Engineer: A glutamate on one of the target's strands sits between a lysine and an arginine of the starting nanobody. The target is an R3H domain-containing protein from rosids, possibly just one domain of it.

Target sequence: MSTTQFAMVEELAFLVKDNLPSKHLVLSMEEALVNFLQDDNSADGVLELEPMDSYNRLLLHRLADIFGFAHESVGEGVDRHLILERCSETSMYANTDESLN

Starting nanobody: QVQLQESGGGLVQAGGSLRLSCAASGGTSSIKKMAWFRQAPGKAREFAAGILTRVPSTDYEDSVKGRFTISRDNAKNTMYLQMNSLKPEDTAVYYCAARTNYSGDTDDPSVGFDYWGKGTQVTVSS

The two are predicted to dock like this:
């Protein structure tokens, strides 16, 4: 894990340390992203996430940075959500579960 | 290594239309988003419209929404901006921009662009 990745994991852990619903969201999404990367079809695909509020979008943008996904918010208002795309930097990263626990 | 070339600018009377083009070359498979920015004399460069390359998702600045339409021809690696109902305040240099990176604050549609064209002048006379 690079120094930059370590700092990003620490920031994410800090953001959710006192927010159990957001911590569960991040851990659930980490699992989903790992499964997506293990799918042979994901190399050419775009993963579209469910709409969520700006705070949860921030958390998932941070998670996407840790994995190295290309990530963008799209839609307006209550429909605003992330899309993620695999790129050359995308990789399985160290488990945030231990950092969050 | 991505290179962007704008065209289609010019002089038009208020209420008129123009269509801008931006041809992309060199490493175009790495482009995640393209956008038009504009810079009026004495003002900061501002986001006008953006389009993702893999899904049909667009973003517009409020002052152009409903009047401008961004589109992309993936086969030609060319982005377009159809500008209708032009106003004198639309007078600006219009820049094509591309984003190939994936990090930073991408909840904001105006950030993260790492390649830029030289710009094309649009002048709207009253």
């Amino acid at each position: 894990m690079s120094t930059t990745q370590f700092a990003m994991v620490e920031e994410l852990a800090f953001l959710v340390k006192d927010n159990l619903p957001s911590k569960h969201l991040v851990l659930s999404m980490e699992e989903a992203l790992v499964n997506f990367l293990q799918d042979d079809n994901s190399a050419d695909g775009v993963l579209e996430l469910e709409p969520m509020d700006s705070y949860n979008r921030l958390l998932l943008h941070r998670l996407a940075d840790i994995f190295g996904f290309a990530h963008e918010s799209v839609g307006e208002g209550v429909d605003r959500h992330l899309i993620l795309e695999r790129c050359s930097e995308t990789s399985m990263y160290a488990n945030t579960d231990e950092s969050l626990n | 290594q991505v290179q962007l070339q704008e065209s289609g600018g010019g002089l038009v009377q208020a209420g008129g239309s123009l269509r801008l083009s931006c041809a992309a070359s060199g490493g175009t498979s790495s482009i995640k988003k393209m956008a038009w920015f504009r810079q009026a004399p004495g003002k900061a460069r501002e986001f006008a419209a953006g389009i993702l390359t893999r899904v049909p998702s667009t973003d517009y600045e409020d002052s152009v929404k409903g009047r401008f339409t961004i589109s992309r021809d993936n086969a030609k690696n060319t982005m377009y901006l159809q500008m209708n109902s032009l106003k004198p305040e639309d007078t600006a240099v219009y820049y094509c921009a591309a984003r190939t990176n994936y990090s930073g604050d991408t909840d904001d549609p105006s950030v993260g662009f790492d390649y830029w064209g030289k710009g094309t002048q649009v002048t709207v006379s009253s």

Numbering runs sequentially along each chain, not by an antibody scheme. What surrounds that glutamate?

Analyst: It is the target's E72, paired with binder K33 and R99. Nearby, target E85 pairs with binder K32 and R54, while V46, V74 and I83 offer the binder's CDR2 a nonpolar surface. Every structure and outcome here comes from computation, with nothing measured in an assay. Each candidate carries one or more replacements and is compared with the template, the best design so far.

Engineer: What does G104L in CDR3 do?

Analyst: Predicted binding is reduced. The glycine only grazes target D65 and H71, yet with leucine the binder has no reliable placement. The loop may need glycine's flexibility or small size, though such faint contacts cannot settle that.

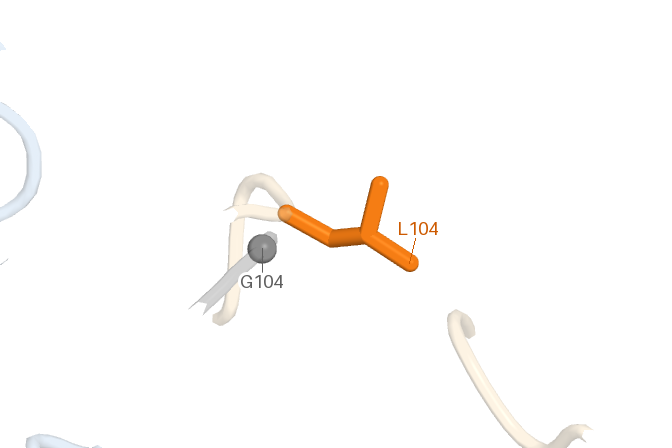
The G104L site has no target residue near enough to draw; close-ups show old side chains in gray, new ones in orange and target residues in blue. Dashes in these pictures mark polar contacts in a single prediction; a bond that most other predictions lack is treated as absent in the text.

Engineer: And R99P, S103N and D107N together in CDR3?

Analyst: They are expected to reduce affinity greatly, and the pose becomes uncertain. In the template, R99 forms a salt bridge with target E72, D107 pairs with target R57 and R80, and S103 hardly makes contact. Both charges disappear and proline constrains the backbone, but the blame cannot be divided.

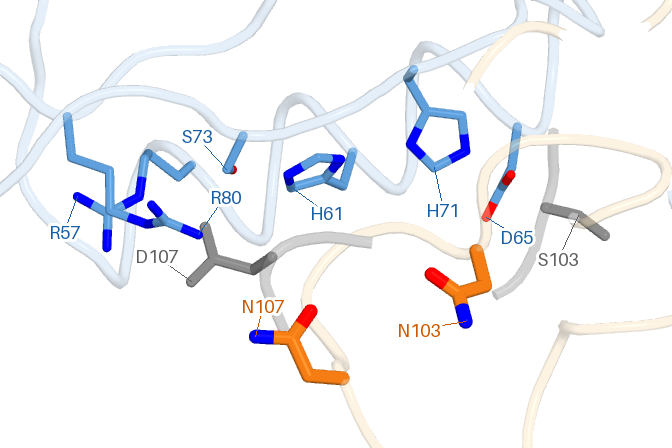
D107N and S103N, laid onto the template's pose, with target R57, H61, D65, H71, S73 and R80.

Engineer: How does S57D in CDR2 fare?

Analyst: It reduces predicted binding. Like the serine, the aspartate rests on target V74, but it brings a negative charge close to target E48. That repulsion probably outweighs the new packing of framework K65 against target E76.

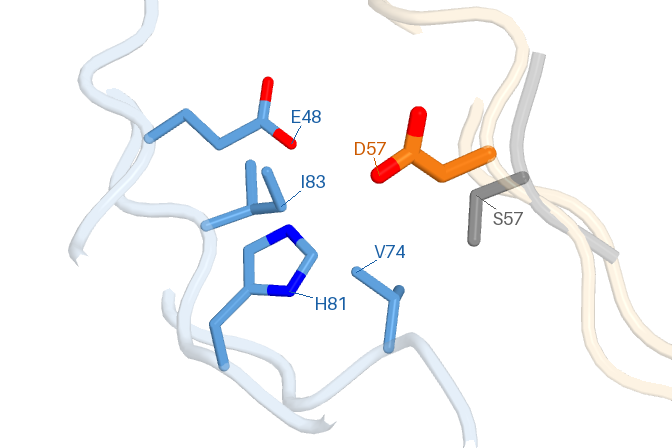
S57D with target E48, V74, H81 and I83.

Engineer: What about R54D in the same loop?

Analyst: Affinity is expected to fall, and no dependable pose emerges. The arginine forms a salt bridge with target E85, hydrogen bonds to the backbone of target D44 and lies against V46. Aspartate is shorter and oppositely charged, which likely suits this acidic corner poorly.

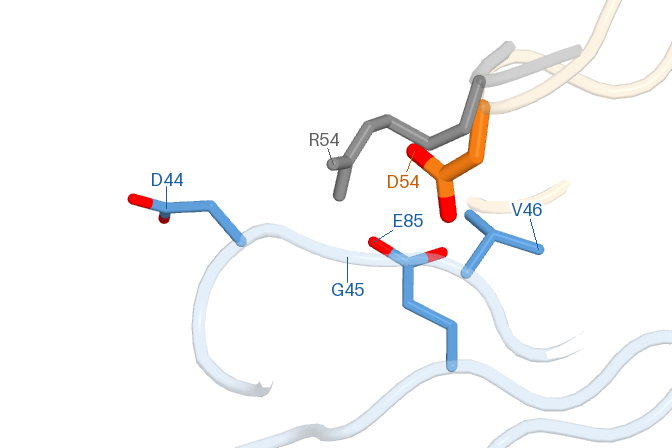
R54D, laid onto the template's pose, with target D44, G45, V46 and E85.

Engineer: Suppose CDR3 takes R99M, Y102N and D108Y.

Analyst: Predicted binding drops sharply, with no trustworthy placement. Methionine cannot reproduce R99's salt bridge to target E72, and asparagine lacks the ring that Y102 lays on target A70, C87 and E89. D108 only brushes target R80. The first two losses are plausible causes, but this candidate isolates neither.

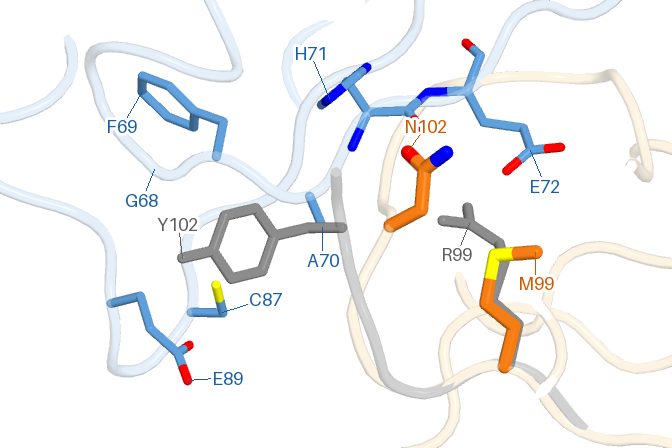
Y102N and R99M, laid onto the template's pose, with target G68, F69, A70, H71, E72, C87 and E89.

Engineer: What happens with K32R in CDR1?

Analyst: Predicted binding is improved, and this becomes the template. Arginine keeps the salt bridge to target E85 and packs on target A70 instead of E85. Binder V55 takes over contact with target I83 from L52, while R54 loses its bond to the target's D44 backbone and its packing on E85. Arginine's longer reach and broader charged tip may help, though the contacts show a trade.

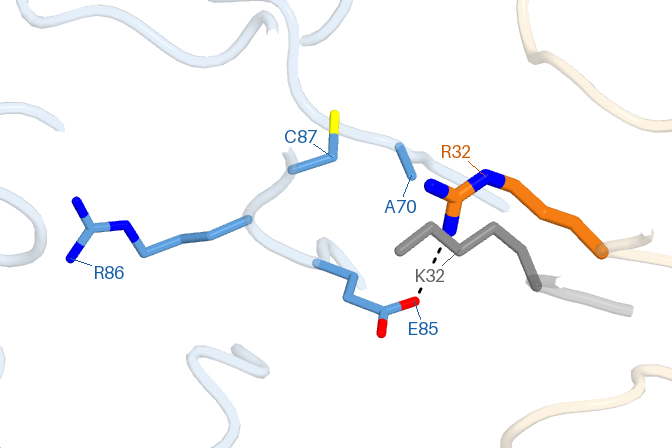
K32R with target A70, E85, R86 and C87.

Engineer: And S103P in CDR3?

Analyst: It is expected to reduce affinity. Serine scarcely touches target D65, and proline makes no lasting contact. Its neighbors rearrange: binder G104 moves its backbone hydrogen bond from target D65 to H71, D105 gains a salt bridge to target R62, and T106 and D107 lose packing on target H71 and H61, respectively. Proline's rigid backbone may reshape the loop unfavorably.

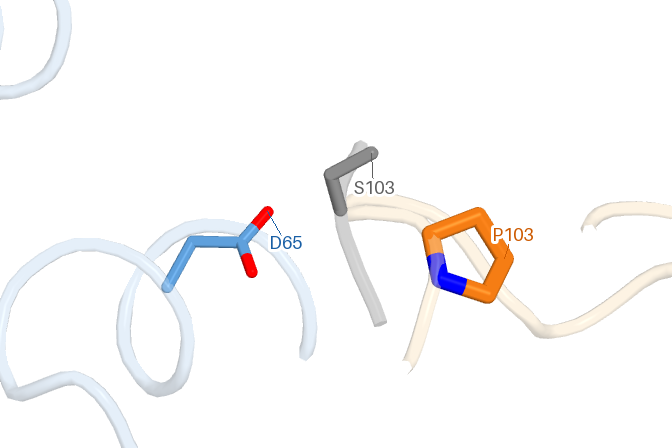
S103P with target D65.

Engineer: How does D107L in that loop compare?

Analyst: Predicted binding is reduced. Aspartate pairs with target R57 and R80, hydrogen bonds to S73 and packs on H61, whereas leucine merely leans on R80. The pose shifts, and despite some new contacts, binder D59 also loses its salt bridge to target R80. This basic patch appears to prefer a negative partner.

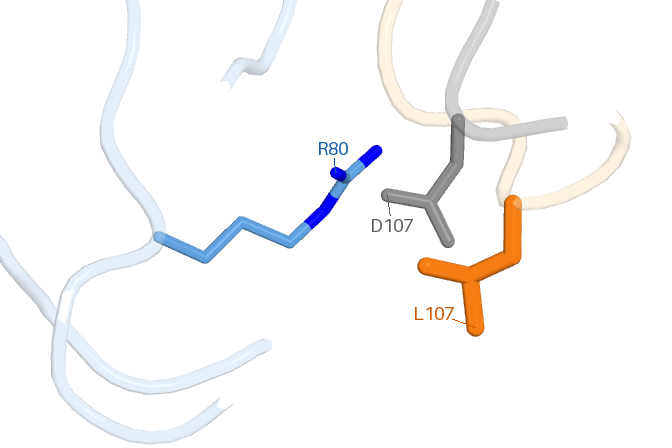
D107L with target R80, the old binder laid onto the new pose.

Engineer: What does R99S do alone?

Analyst: A large reduction in affinity is predicted. Serine is short and neutral, so it cannot replace the salt bridge to target E72, and the binder no longer settles convincingly. This suggests that the arginine anchors CDR3.

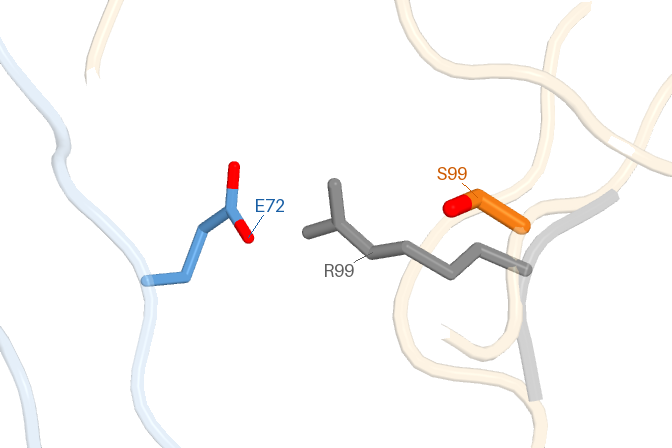
R99S with target E72.

Engineer: And R99Y?

Analyst: Predicted binding is reduced here too, though less severely. A pose survives, but the tyrosine has no consistent target contact, and binder Y102 comes away from target A70. Bulk may partly support the loop without substituting for the charge that pairs with target E72.

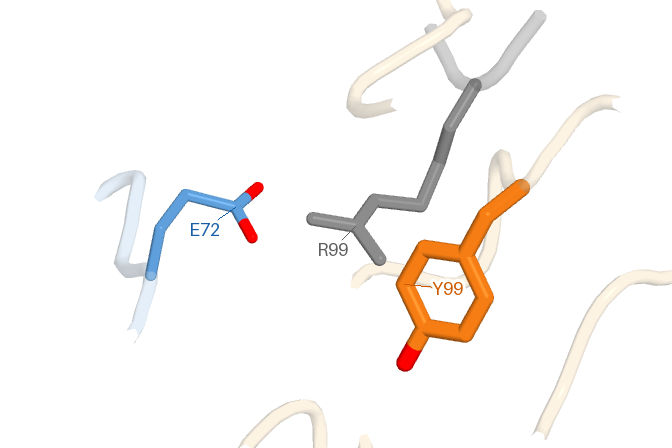
R99Y with target E72.

Engineer: What about L52T and V55I in CDR2, with G104I in CDR3?

Analyst: The combination is expected to reduce affinity greatly and leaves the placement unresolved. In the template, L52 packs on target E72, V55 on I83, and the G104 backbone bonds to target D65. Given the earlier leucine result, isoleucine at 104 is a suspect, but either CDR2 replacement could contribute.

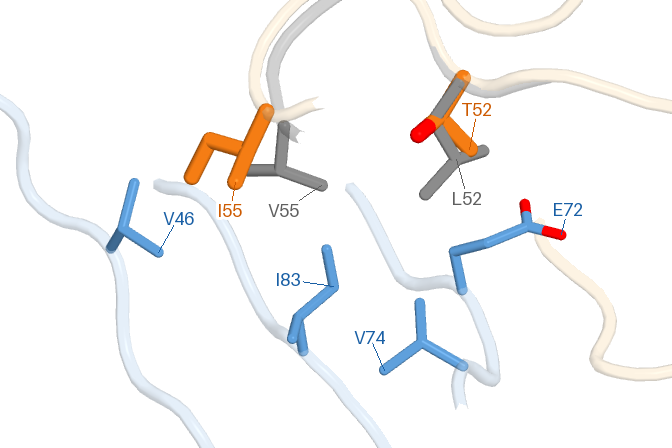
V55I and L52T, laid onto the template's pose, with target V46, E72, V74 and I83.

Engineer: Take R32G, D59P and D107L, one in each CDR.

Analyst: Predicted binding is much reduced, without a credible pose. The replacements remove the charges that link binder R32 to target E85, D59 to target R80, and D107 to target R57 and R80. D107L is unfavorable alone, and the other replacements probably add to that cost, in unknown shares.

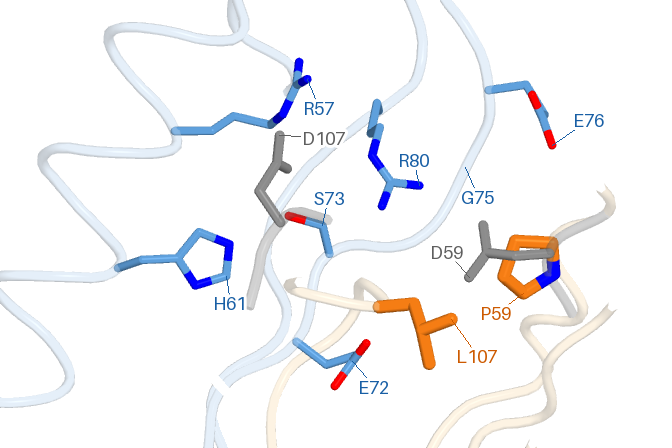
D107L and D59P, laid onto the template's pose, with target R57, H61, E72, S73, G75, E76 and R80.

Engineer: What comes of V55F in CDR2?

Analyst: It is expected to enhance affinity, so it joins K32R in the template. Valine reaches only target I83, while phenylalanine spans V46, V74 and I83. Covering more of this hydrophobic strand surface likely explains the gain, even though binder R32 loses its packing on target A70.

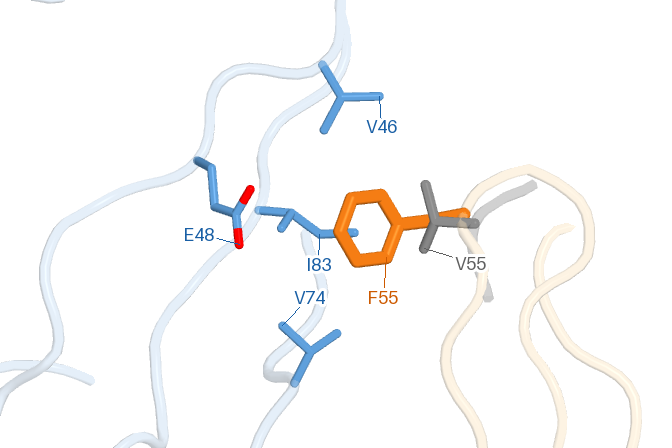
V55F with target V46, E48, V74 and I83.

Engineer: And L52A nearby?

Analyst: Predicted binding is reduced. Alanine still touches target E72, as leucine does, but the pose moves. Binder F55 leaves target V46 and V74 for A70 and H71, and R32 loses its salt bridge to target E85. A larger side chain at 52 may keep CDR2 properly seated.

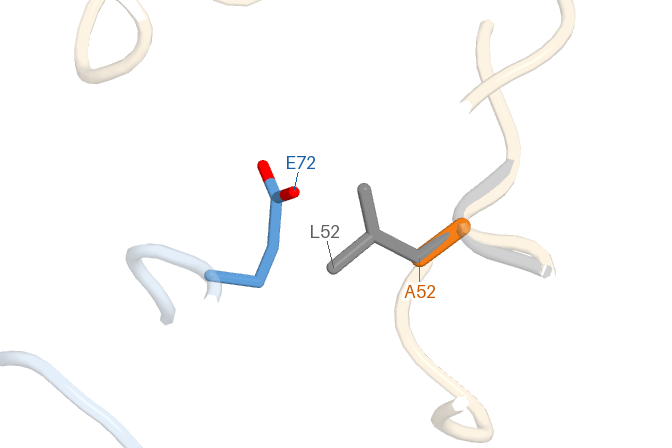
L52A with target E72, the old binder laid onto the new pose.

Engineer: How does Y102F in CDR3 do?

Analyst: Predicted binding is essentially unchanged, and the template keeps tyrosine. Phenylalanine retains the packing on target A70, C87 and E89 and the backbone hydrogen bond to H71, and also touches F69. The hydroxyl seems dispensable in this pose.

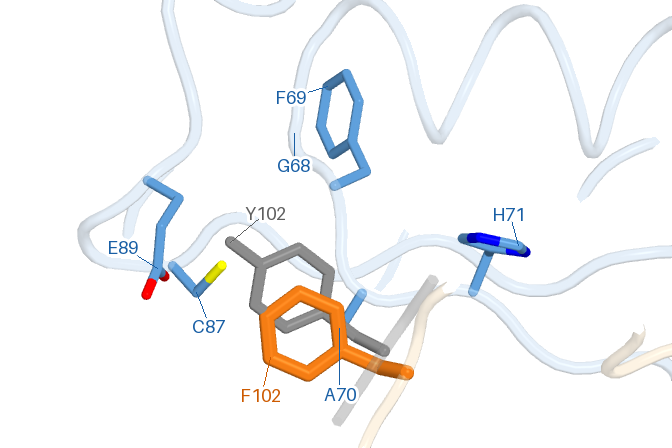
Y102F with target G68, F69, A70, H71, C87 and E89.

Engineer: What of L52Y and F55V in CDR2, with N101Y in CDR3?

Analyst: Together they improve predicted binding and form the new template. Y52 keeps leucine's packing on target E72, adds a hydrogen bond to it and reaches V74. Position 55, valine again, gives up target V74 but touches V46, E48 and I83. Y101 just grazes target E72, where asparagine has no regular contact.

The pose shifts as well: binder Y102 leaves target C87 and packs on H71 and E72, while binder D59 and G104 lose their links to target R80 and D65, respectively. Y52 may be covering ground that F55 vacates, but no replacement can be credited separately.

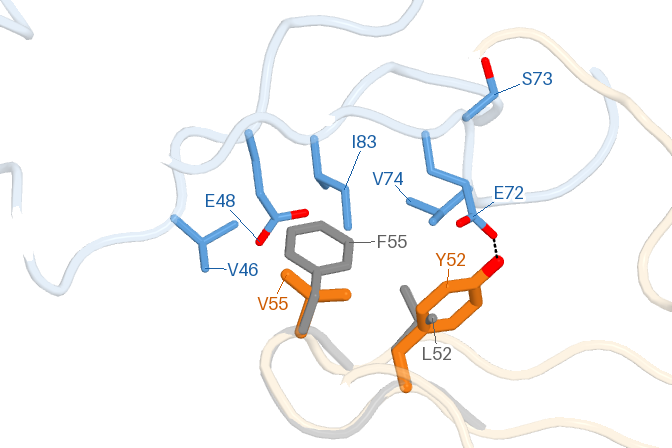
F55V and L52Y with target V46, E48, E72, S73, V74 and I83, the old binder laid onto the new pose.

Engineer: And Y52I in CDR2, with S103A and G104M in CDR3?

Analyst: Affinity is expected to drop steeply. Isoleucine keeps target V74 but loses E72. Alanine keeps the backbone bond to target E72 but lacks serine's side-chain bond. Methionine preserves the backbone pairing with target H71 and adds packing there. Binder K33 gains a salt bridge to target E72, while D59 approaches the like-charged target E76. Losing the hydroxyls around E72 is a plausible cause, though their effect is not isolated.

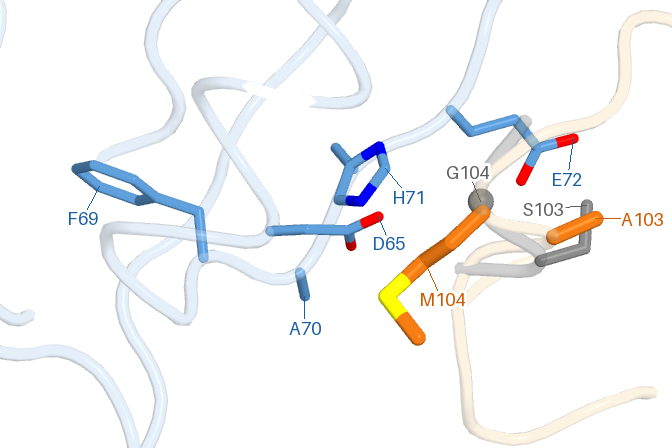
G104M and S103A with target D65, F69, A70, H71 and E72.

Engineer: Which design comes out best overall?

Analyst: The one carrying K32R, L52Y and N101Y, with position 55 back at valine. Its predicted binding is greatly improved over the start, and its modelled interface is confident.

Final nanobody: QVQLQESGGGLVQAGGSLRLSCAASGGTSSIRKMAWFRQAPGKAREFAAGIYTRVPSTDYEDSVKGRFTISRDNAKNTMYLQMNSLKPEDTAVYYCAARTYYSGDTDDPSVGFDYWGKGTQVTVSS

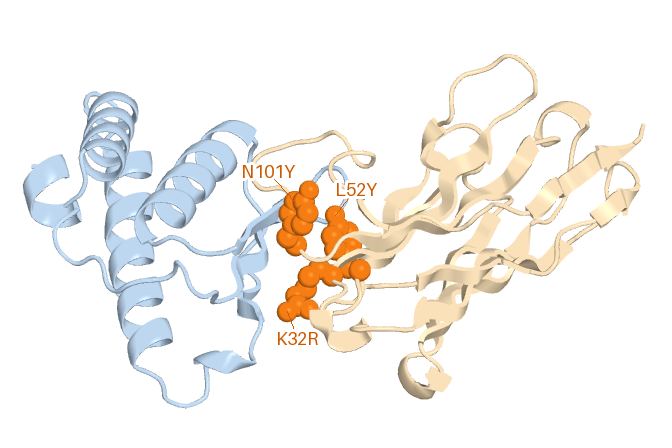
The final complex, with the target pale blue, the binder pale orange and side chains that differ from the start as orange spheres.

Engineer: So what does this target want from a binder?

Analyst: The predictions favor positive charges and hydrogen-bond donors facing its acidic strands. Target E72 takes a salt bridge from binder R99 and hydrogen bonds from Y52 and S103, although those hydroxyls are never tested alone. Target E85 takes arginines at binder positions 32 and 54. Opposite the target's R80, aspartate is favored at 107, and binder D105 pairs with target R62.

They also favor hydrophobic cover over target V46, V74 and I83, from phenylalanine at binder position 55 or valine there alongside Y52. An aromatic ring suits 102, and glycine remains the best-supported choice at 104. They disfavor negative charges at binder positions 54 and 57, alanine at 52, proline at 103, leucine at 104 or 107, and, most clearly, giving up the arginine at 99.